Student: The target is the DUF1016 N-terminal domain-containing protein from Plebeiobacterium sediminum.

Target sequence: MKRTQIKAVLSANKEVILLYWEIGKELYEKQENEGWGNSVVDSLEKDLIAEFPDLKGFSRRNLFYMKGFYSFYQSDFEKVQQLVAQIPWGHNILIYSKSNSIDEALFYLSETIENNWSRSILDM

Starting nanobody sequence: QVQLQESGGGLVQAGGSLRLSCAVSGITVSKNILYWYRQAPGKQRELVAIILRKGITLYADSAKGRFTISRDNTKNTVYLQMDNLKPEDTAVYYCNAIRGNRDYWGQGTQVTVSS

Folding the sequences together gives this model.
């Protein structure tokens, strides 16, 4: 991905969420298909930092969140894509982390959007 | 048992309007998330509009400003009002819901927009 395209993506929440989905997909697929353990995240972190040294959001911890994001939704992403794009990344992390099913995630996504829930309320 | 049945499709000239209906049974439209999708020949199915449990609506970029999703809770029916129709809106339109981790679809209604 070109540097200019990534900077434009990171300036809008919707595009940030979609970028993180794609990164999570890459991490998940490399781990599952190629047998890379946690070193997949370390390798990608190094590559992203080398390619985009001025950009934030590509920490090891955040890359694991992106992988978890993809791992949770996978083929169901079509159903949640427009909803996850409406809320900040931190809310998205909390929702997929606390949900045990797509139904639960949809409930939390819908309630967060409709009631403008803070992370503290969502965590409760 | 959840059932969704679309109606209201047809042939319309570009610039025209059409209202689609989705009659819903087995779930309550005001307690569930309802979706409209469409699929043109040879293309992947794409999202058009969403109505959330409390009535907030979300739209795909192709639909914004032209299409309106709404519902009638007393008739348990969801609508898609489509205005300023374009030939590229030609597709089979589907109503959709998720309940109990199951995906429920109607049979679809054809919308054809002539130039």
């Amino acid at each position: 991905m070109k540097r200019t395209q990534i900077k434009a993506v990171l300036s809008a929440n919707k595009e940030v969420i979609l970028l993180y989905w794609e990164i999570g997909k890459e991490l998940y697929e490399k781990q599952e298909n190629e047998g890379w353990g946690n070193s997949v995240v370390d390798s990608l972190e190094k590559d992203l930092i080398a390619e985009f040294p001025d950009l934030k959001g590509f920490s090891r911890r955040n890359l694991f969140y992106m992988k978890g994001f993809y791992s949770f939704y996978q083929s169901d992403f079509e159903k949640v894509q427009q909803l996850v794009a409406q809320i900040p990344w931190g809310h998205n992390i909390l929702i997929y982390s606390k949900s045990n099913s797509i139904d639960e995630a949809l409930f939390y996504l819908s309630e967060t959007i409709e009631n403008n829930w803070s992370r503290s309320i969502l965590d409760m | 048992q959840v059932q969704l049945q679309e109606s209201g499709g047809g042939l319309v000239q570009a610039g025209g309007s059409l209202r689609l209906s989705c009659a819903v049974s087995g779930i309550t439209v005001s307690k569930n998330i309802l979706y409209w999708y469409r699929q043109a020949p040879g293309k992947q199915r794409e999202l058009v509009a969403i109505i959330l449990r409390k009535g907030i609506t979300l739209y795909a970029d192709s639909a914004k400003g032209r299409f309106t999703i709404s519902r009638d809770n007393t008739k348990n029916t969801v609508y898609l009002q489509m205005d300023n129709l374009k030939p590229e809106d030609t597709a089979v339109y589907y109503c959709n819901a998720i309940r109990g981790n199951r995906d429920y679809w109607g049979q679809g209604t054809q919308v054809t927009v002539s130039s």

Tutor: Every structure and outcome here is a computational prediction, not a laboratory measurement.

Student: Numbering each chain sequentially, how does Gly55 to Phe in the binder's CDR2 alter the interaction?

Tutor: The predicted interaction is essentially unaltered. Phe55 keeps glycine's backbone hydrogen bond to target Glu114, and its ring finds no partner. Elsewhere the binder gains packing on target Ser101 and Ser110 but loses some contacts, including a salt bridge to target Lys14. The parent sequence stays.

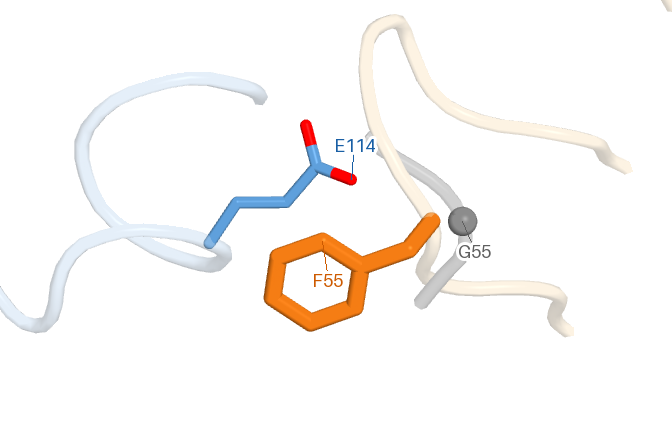
Gly55 to Phe beside target Glu114, with the old side chain gray, the new one orange and target residues blue. The close-ups each come from a single predicted structure, whose polar contacts are dashed; some don't hold up in repeat predictions, and the text doesn't count them.

Student: Is Asn96 to Glu, in CDR3, predicted to strengthen or weaken binding?

Tutor: It is predicted to weaken it greatly. Asn96 hydrogen bonds to target Lys79, whereas the variant has no reliable bound structure. An acid beside lysine sounds attractive, but binder Asp103 already pairs with that lysine, so a longer, charged side chain may crowd the site.

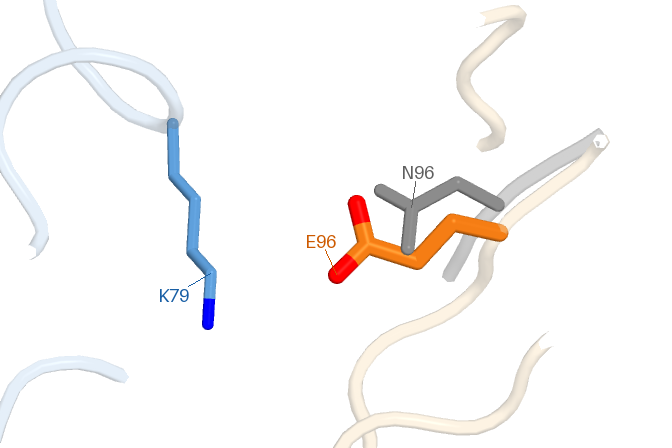
Asn96 to Glu, shown with target Lys79.

Student: Characterise the effect of Ile33 to Phe in CDR1.

Tutor: Strongly unfavourable: predicted binding suffers. Ile33 rests against target Leu106, a natural hydrophobic pairing, and with Phe the complex cannot be modelled with confidence. The ring is also hydrophobic, so its size or shape is the likelier problem.

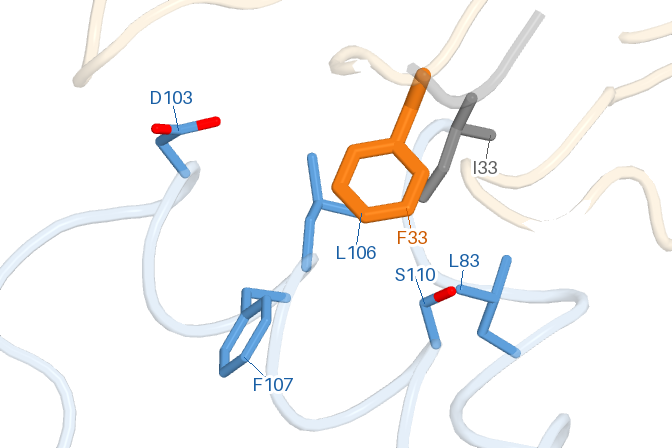
Ile33 to Phe among target Leu83, Asp103, Leu106, Phe107 and Ser110.

Student: How does Arg53 to Tyr, in CDR2, change the interaction?

Tutor: It leaves the predicted interaction about the same. Arg53 lies against target Phe107; Tyr53 keeps that contact and also reaches target Ser110. Binder Ile98 gains packing on target Ile102, while binder Ile56 loses target Ile113. The arginine's charge appears dispensable.

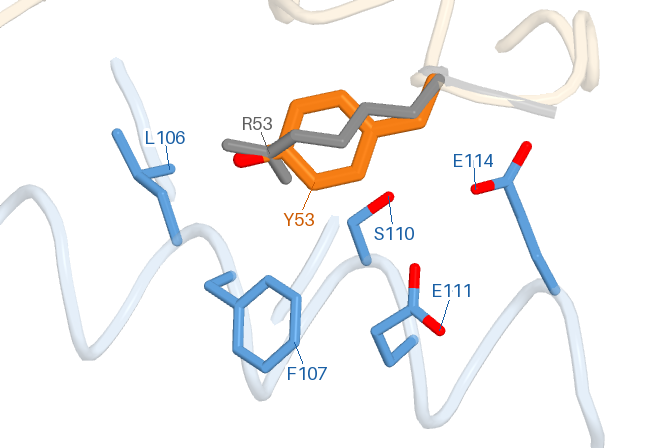
Arg53 to Tyr near target Leu106, Phe107, Ser110, Glu111 and Glu114.

Student: Would Leu52 to Gln, in CDR2, strengthen or weaken binding?

Tutor: It is predicted to weaken it sharply. Leu52 nestles against target Leu83, Ile113 and Glu114, and the variant has no dependable placement on the target. A polar amide probably pays for shedding water in this largely greasy patch and gets little back.

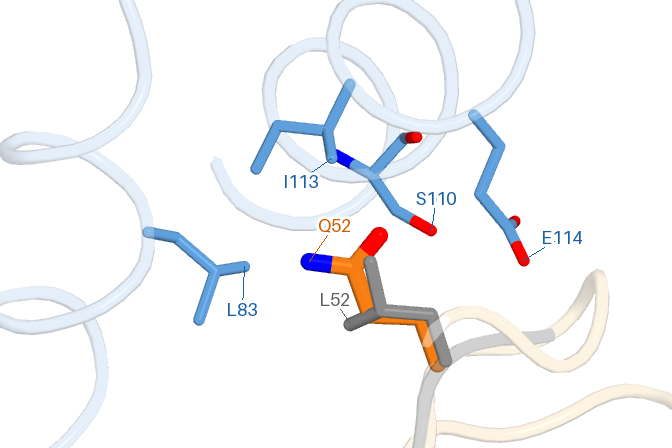
Leu52 to Gln, laid onto the parent's pose, with target Leu83, Ser110, Ile113 and Glu114.

Student: What is the effect of Asn101 to Ser in CDR3?

Tutor: Neutral: predicted binding is much the same. Binder Asn101 packs against target Ile102 and hydrogen bonds with target Asp103. The shorter serine only grazes the target's own Ser101, and binder Gly100 loses its backbone bond to target Asp103 too. These loop contacts seem to contribute little.

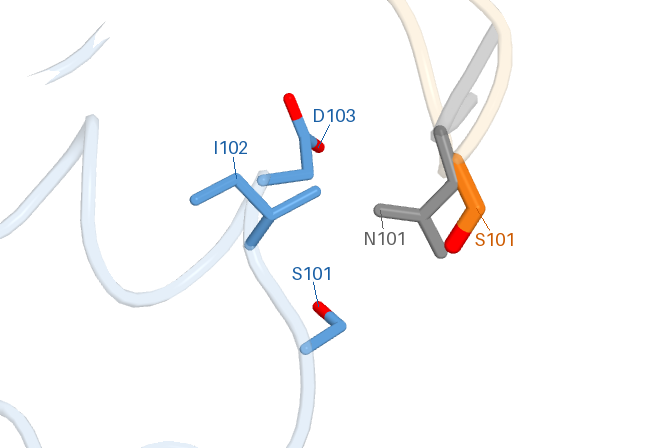
Binder Asn101 to Ser beside target Ser101, Ile102 and Asp103.

Student: State how Lys54 to Leu, in CDR2, alters the interaction.

Tutor: The predicted interaction is greatly diminished. Lys54 forms a salt bridge with target Glu111, hydrogen bonds to target Asn115, and meets target Glu114 through packing and a backbone bond. With Leu, no convincing complex emerges. A branched hydrocarbon presumably suits this acidic, polar surface poorly.

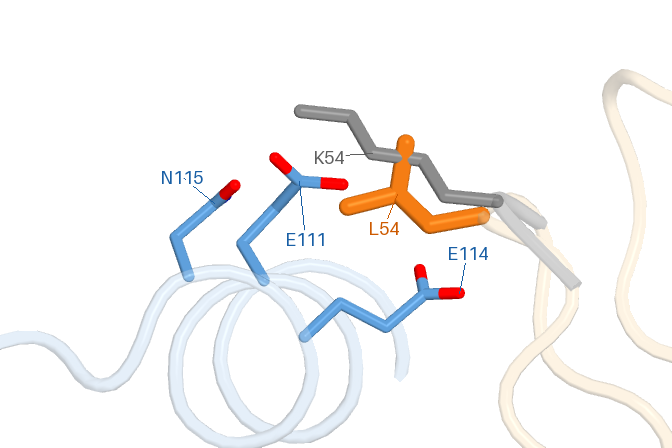
Lys54 to Leu, superposed on the parent's pose, with target Glu111, Glu114 and Asn115.

Student: Is Gly55 to Asn predicted to strengthen or weaken binding?

Tutor: It is predicted to weaken it. Glycine's backbone bond to target Glu114 disappears, and Asn55 makes no lasting contact. Binder Arg53 gains a backbone bond to Glu114, but binder Ile56 loses its own, along with its packing on target Ile113, and binder Leu52 leaves target Leu83. The loop seems to sit differently, though bulk alone cannot explain that, since Phe is tolerated.

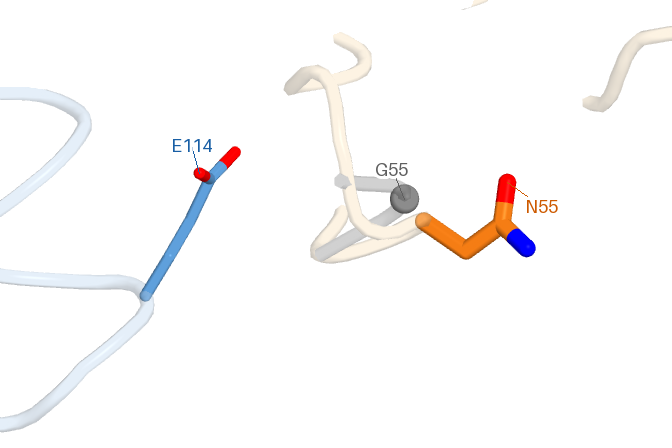
Gly55 to Asn next to target Glu114.

Student: Characterise the effect of Lys54 to Arg.

Tutor: Neutral: binding is predicted to hold steady. Arginine preserves the salt bridge to target Glu111 and the packing and backbone bond at target Glu114, dropping only the hydrogen bond to target Asn115. Either long, positive side chain appears to serve. The parent is still the starting sequence.

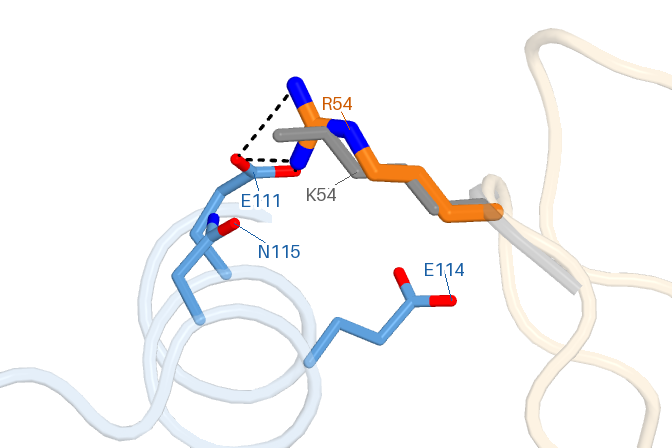
Lys54 to Arg with target Glu111, Glu114 and Asn115.

Student: What does Leu52 to Tyr do to the interaction?

Tutor: The predicted interaction is severely diminished. Leucine's fit against target Leu83, Ile113 and Glu114 gives way to a complex too uncertain to interpret. Taken with Gln, this suggests that the site prefers a nonpolar side chain of modest size.

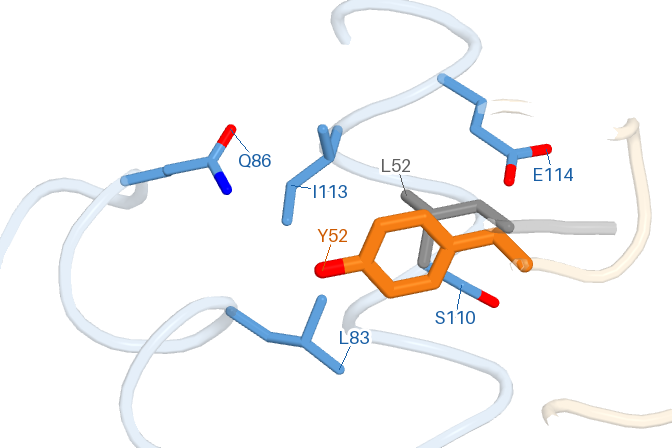
Leu52 to Tyr among target Leu83, Gln86, Ser110, Ile113 and Glu114.

Student: Does Arg53 to Pro strengthen or weaken binding?

Tutor: It is predicted to strengthen it, and this variant becomes the parent sequence. The contacts do not explain the gain: arginine's packing on target Phe107 goes, and proline merely brushes target Ser110 and Glu114. Proline restricts the backbone, so it may hold CDR2 in a shape that suits its neighbours.

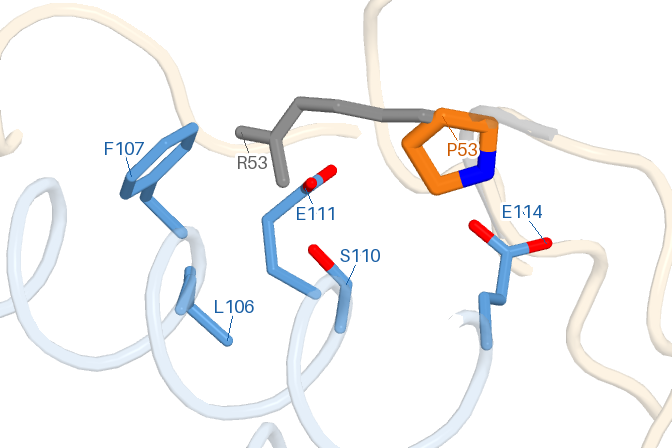
Arg53 to Pro near target Leu106, Phe107, Ser110, Glu111 and Glu114.

Student: On that parent, what is the effect of Gly55 to Arg?

Tutor: Strongly unfavourable: predicted binding suffers. The backbone bond to target Glu114 survives, but arginine adds no salt bridge, and the nanobody shifts. Binder Tyr35 trades its hydrogen bond to the backbone of target Lys79 for one to target Asp103. Framework Tyr37 and Arg45 lose target Glu78, which binder Leu47 now touches. The displacement may account for the loss, though its cause is unclear.

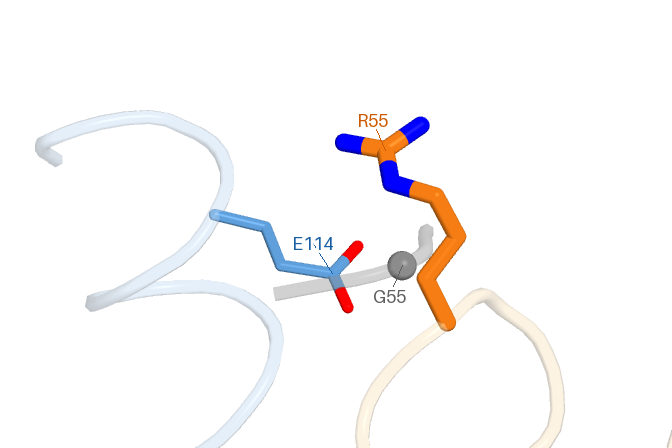
Gly55 to Arg alongside target Glu114.

Student: State how Ile98 to Tyr, in CDR3, alters the interaction.

Tutor: The predicted interaction is enhanced, so Tyr98 joins Pro53 in the parent sequence. Both side chains pack against target Lys79, Ile102 and Leu106, but the broad ring may cover that nonpolar surface, including the lysine's hydrocarbon stem, more fully. Binder Tyr37 also gains a hydrogen bond to Lys79, while binder Asn101 loses its packing on Ile102.

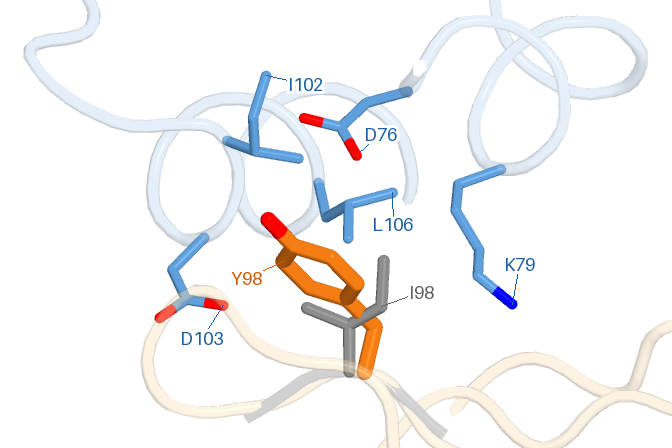
Ile98 to Tyr with target Asp76, Lys79, Ile102, Asp103 and Leu106.

Student: Is Tyr35 to Lys, in CDR1, predicted to strengthen or weaken binding?

Tutor: It is predicted to weaken it greatly. Tyr35 lies against target Lys79 and hydrogen bonds to its backbone; the variant yields no trustworthy bound arrangement. The substitution removes the ring and would put one positive charge beside another, and either change could hurt.

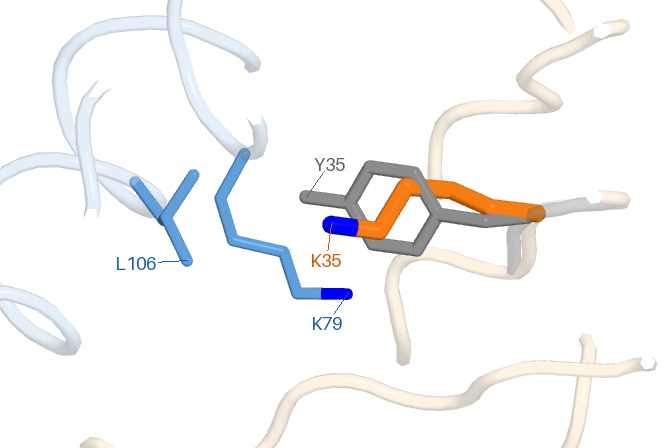
Tyr35 to Lys, laid onto the parent's pose, with target Lys79 and Leu106.

Student: Characterise the effect of Leu58 to Ile in CDR2.

Tutor: Neutral: predicted binding is about the same. Leu58 packs against target Gln82, Leu83 and Gln86, while isoleucine, branching closer to the backbone, only skims them. Close packing here seems not to be essential, and the parent keeps leucine.

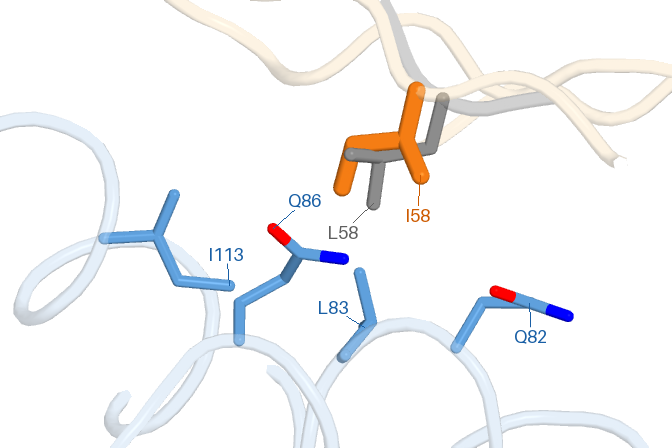
Leu58 to Ile near target Gln82, Leu83, Gln86 and Ile113.

Student: How does Arg99 to Leu, in CDR3, affect the interaction?

Tutor: It leaves the predicted interaction largely unaltered. Both residues make only glancing contact with target Asp103, so the arginine has no salt bridge to lose. Binder Lys64 comes near the like-charged target Lys14, without evident cost. Arg99 stays.

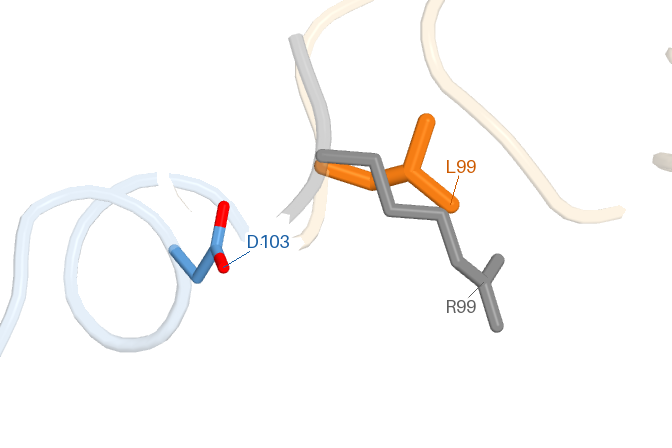
Arg99 to Leu beside target Asp103.

Student: Would Lys54 to Asn strengthen or weaken binding?

Tutor: It is predicted to weaken it. Asparagine retains the packing and backbone bond at target Glu114 but loses the hydrogen bond to target Asn115. Binder Gly55 and Ile56 lose their backbone bonds to Glu114, and binder Ile33 comes off target Ser110. Arginine also lacks the Asn115 bond, and this parent shows no Glu111 salt bridge, so length or general positive charge may be what steadies the loop.

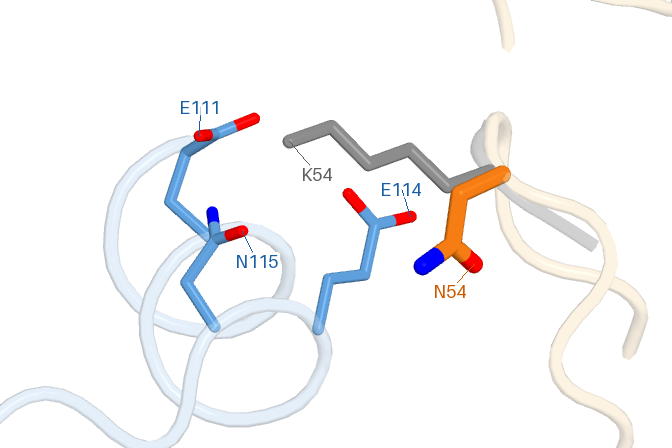
Lys54 to Asn with target Glu111, Glu114 and Asn115.

Student: What is the effect of Tyr98 to Arg?

Tutor: Strongly unfavourable: predicted binding suffers. Tyrosine covers target Lys79, Ile102 and Leu106, whereas the arginine variant cannot be placed with confidence. A positive group probably fits badly between a lysine and hydrophobic residues, where Ile and Tyr are both accommodated.

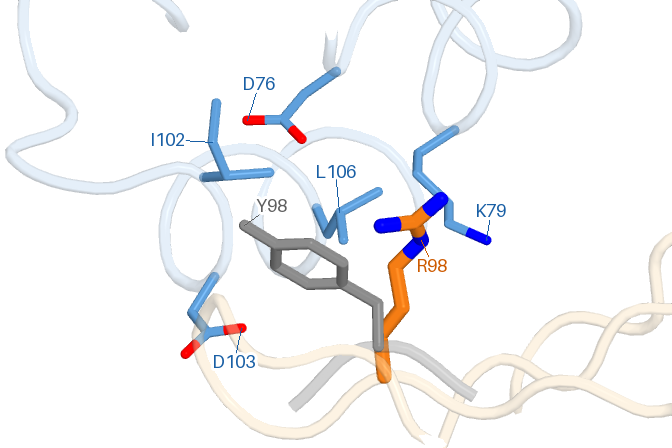
Tyr98 to Arg, superposed on the parent's pose, with target Asp76, Lys79, Ile102, Asp103 and Leu106.

Student: Which design comes out best overall?

Tutor: The one carrying Arg53 to Pro and Ile98 to Tyr. It is predicted to bind far better than the start, although its modelled interface is only moderately confident.

Final sequence: QVQLQESGGGLVQAGGSLRLSCAVSGITVSKNILYWYRQAPGKQRELVAIILPKGITLYADSAKGRFTISRDNTKNTVYLQMDNLKPEDTAVYYCNAYRGNRDYWGQGTQVTVSS

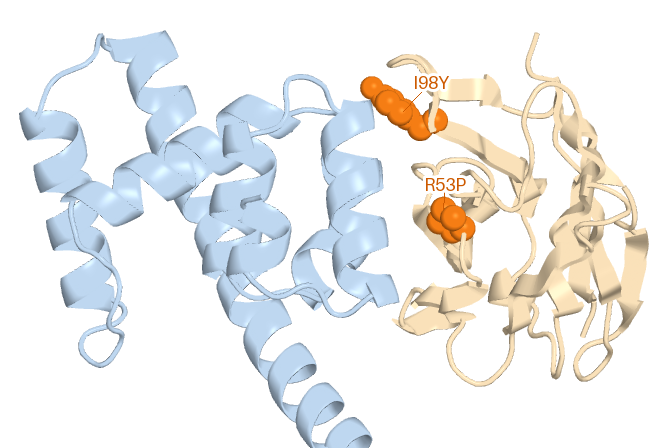
The final complex, with the target pale blue, the binder pale orange and the side chains that differ from the start as orange spheres.

Student: What does this target want from a binder?

Tutor: The predictions favour uncharged packing and hydrogen bonds around target Lys79, supplied by binder Tyr35, Tyr37, Asn96 and Tyr98, with binder Asp103 providing a salt bridge. On the nearby hydrophobic surface, they favour medium-sized aliphatic residues: binder Ile33 on target Leu106, and binder Leu52 on target Leu83 and Ile113.

At target Glu114, they favour a CDR2 that keeps its backbone hydrogen bonds, with proline at binder position 53, a long positive side chain at 54 and glycine at 55, where Phe is also tolerated in the starting sequence. Binder positions 58, 99 and 101 look more forgiving, though only one substitution supports each.

In the binder, the predictions argue against positive charge at 35 or 98, Glu at 96, large rings at 33 or 52, a polar amide at 52, Leu or Asn at 54, and Asn or Arg at 55.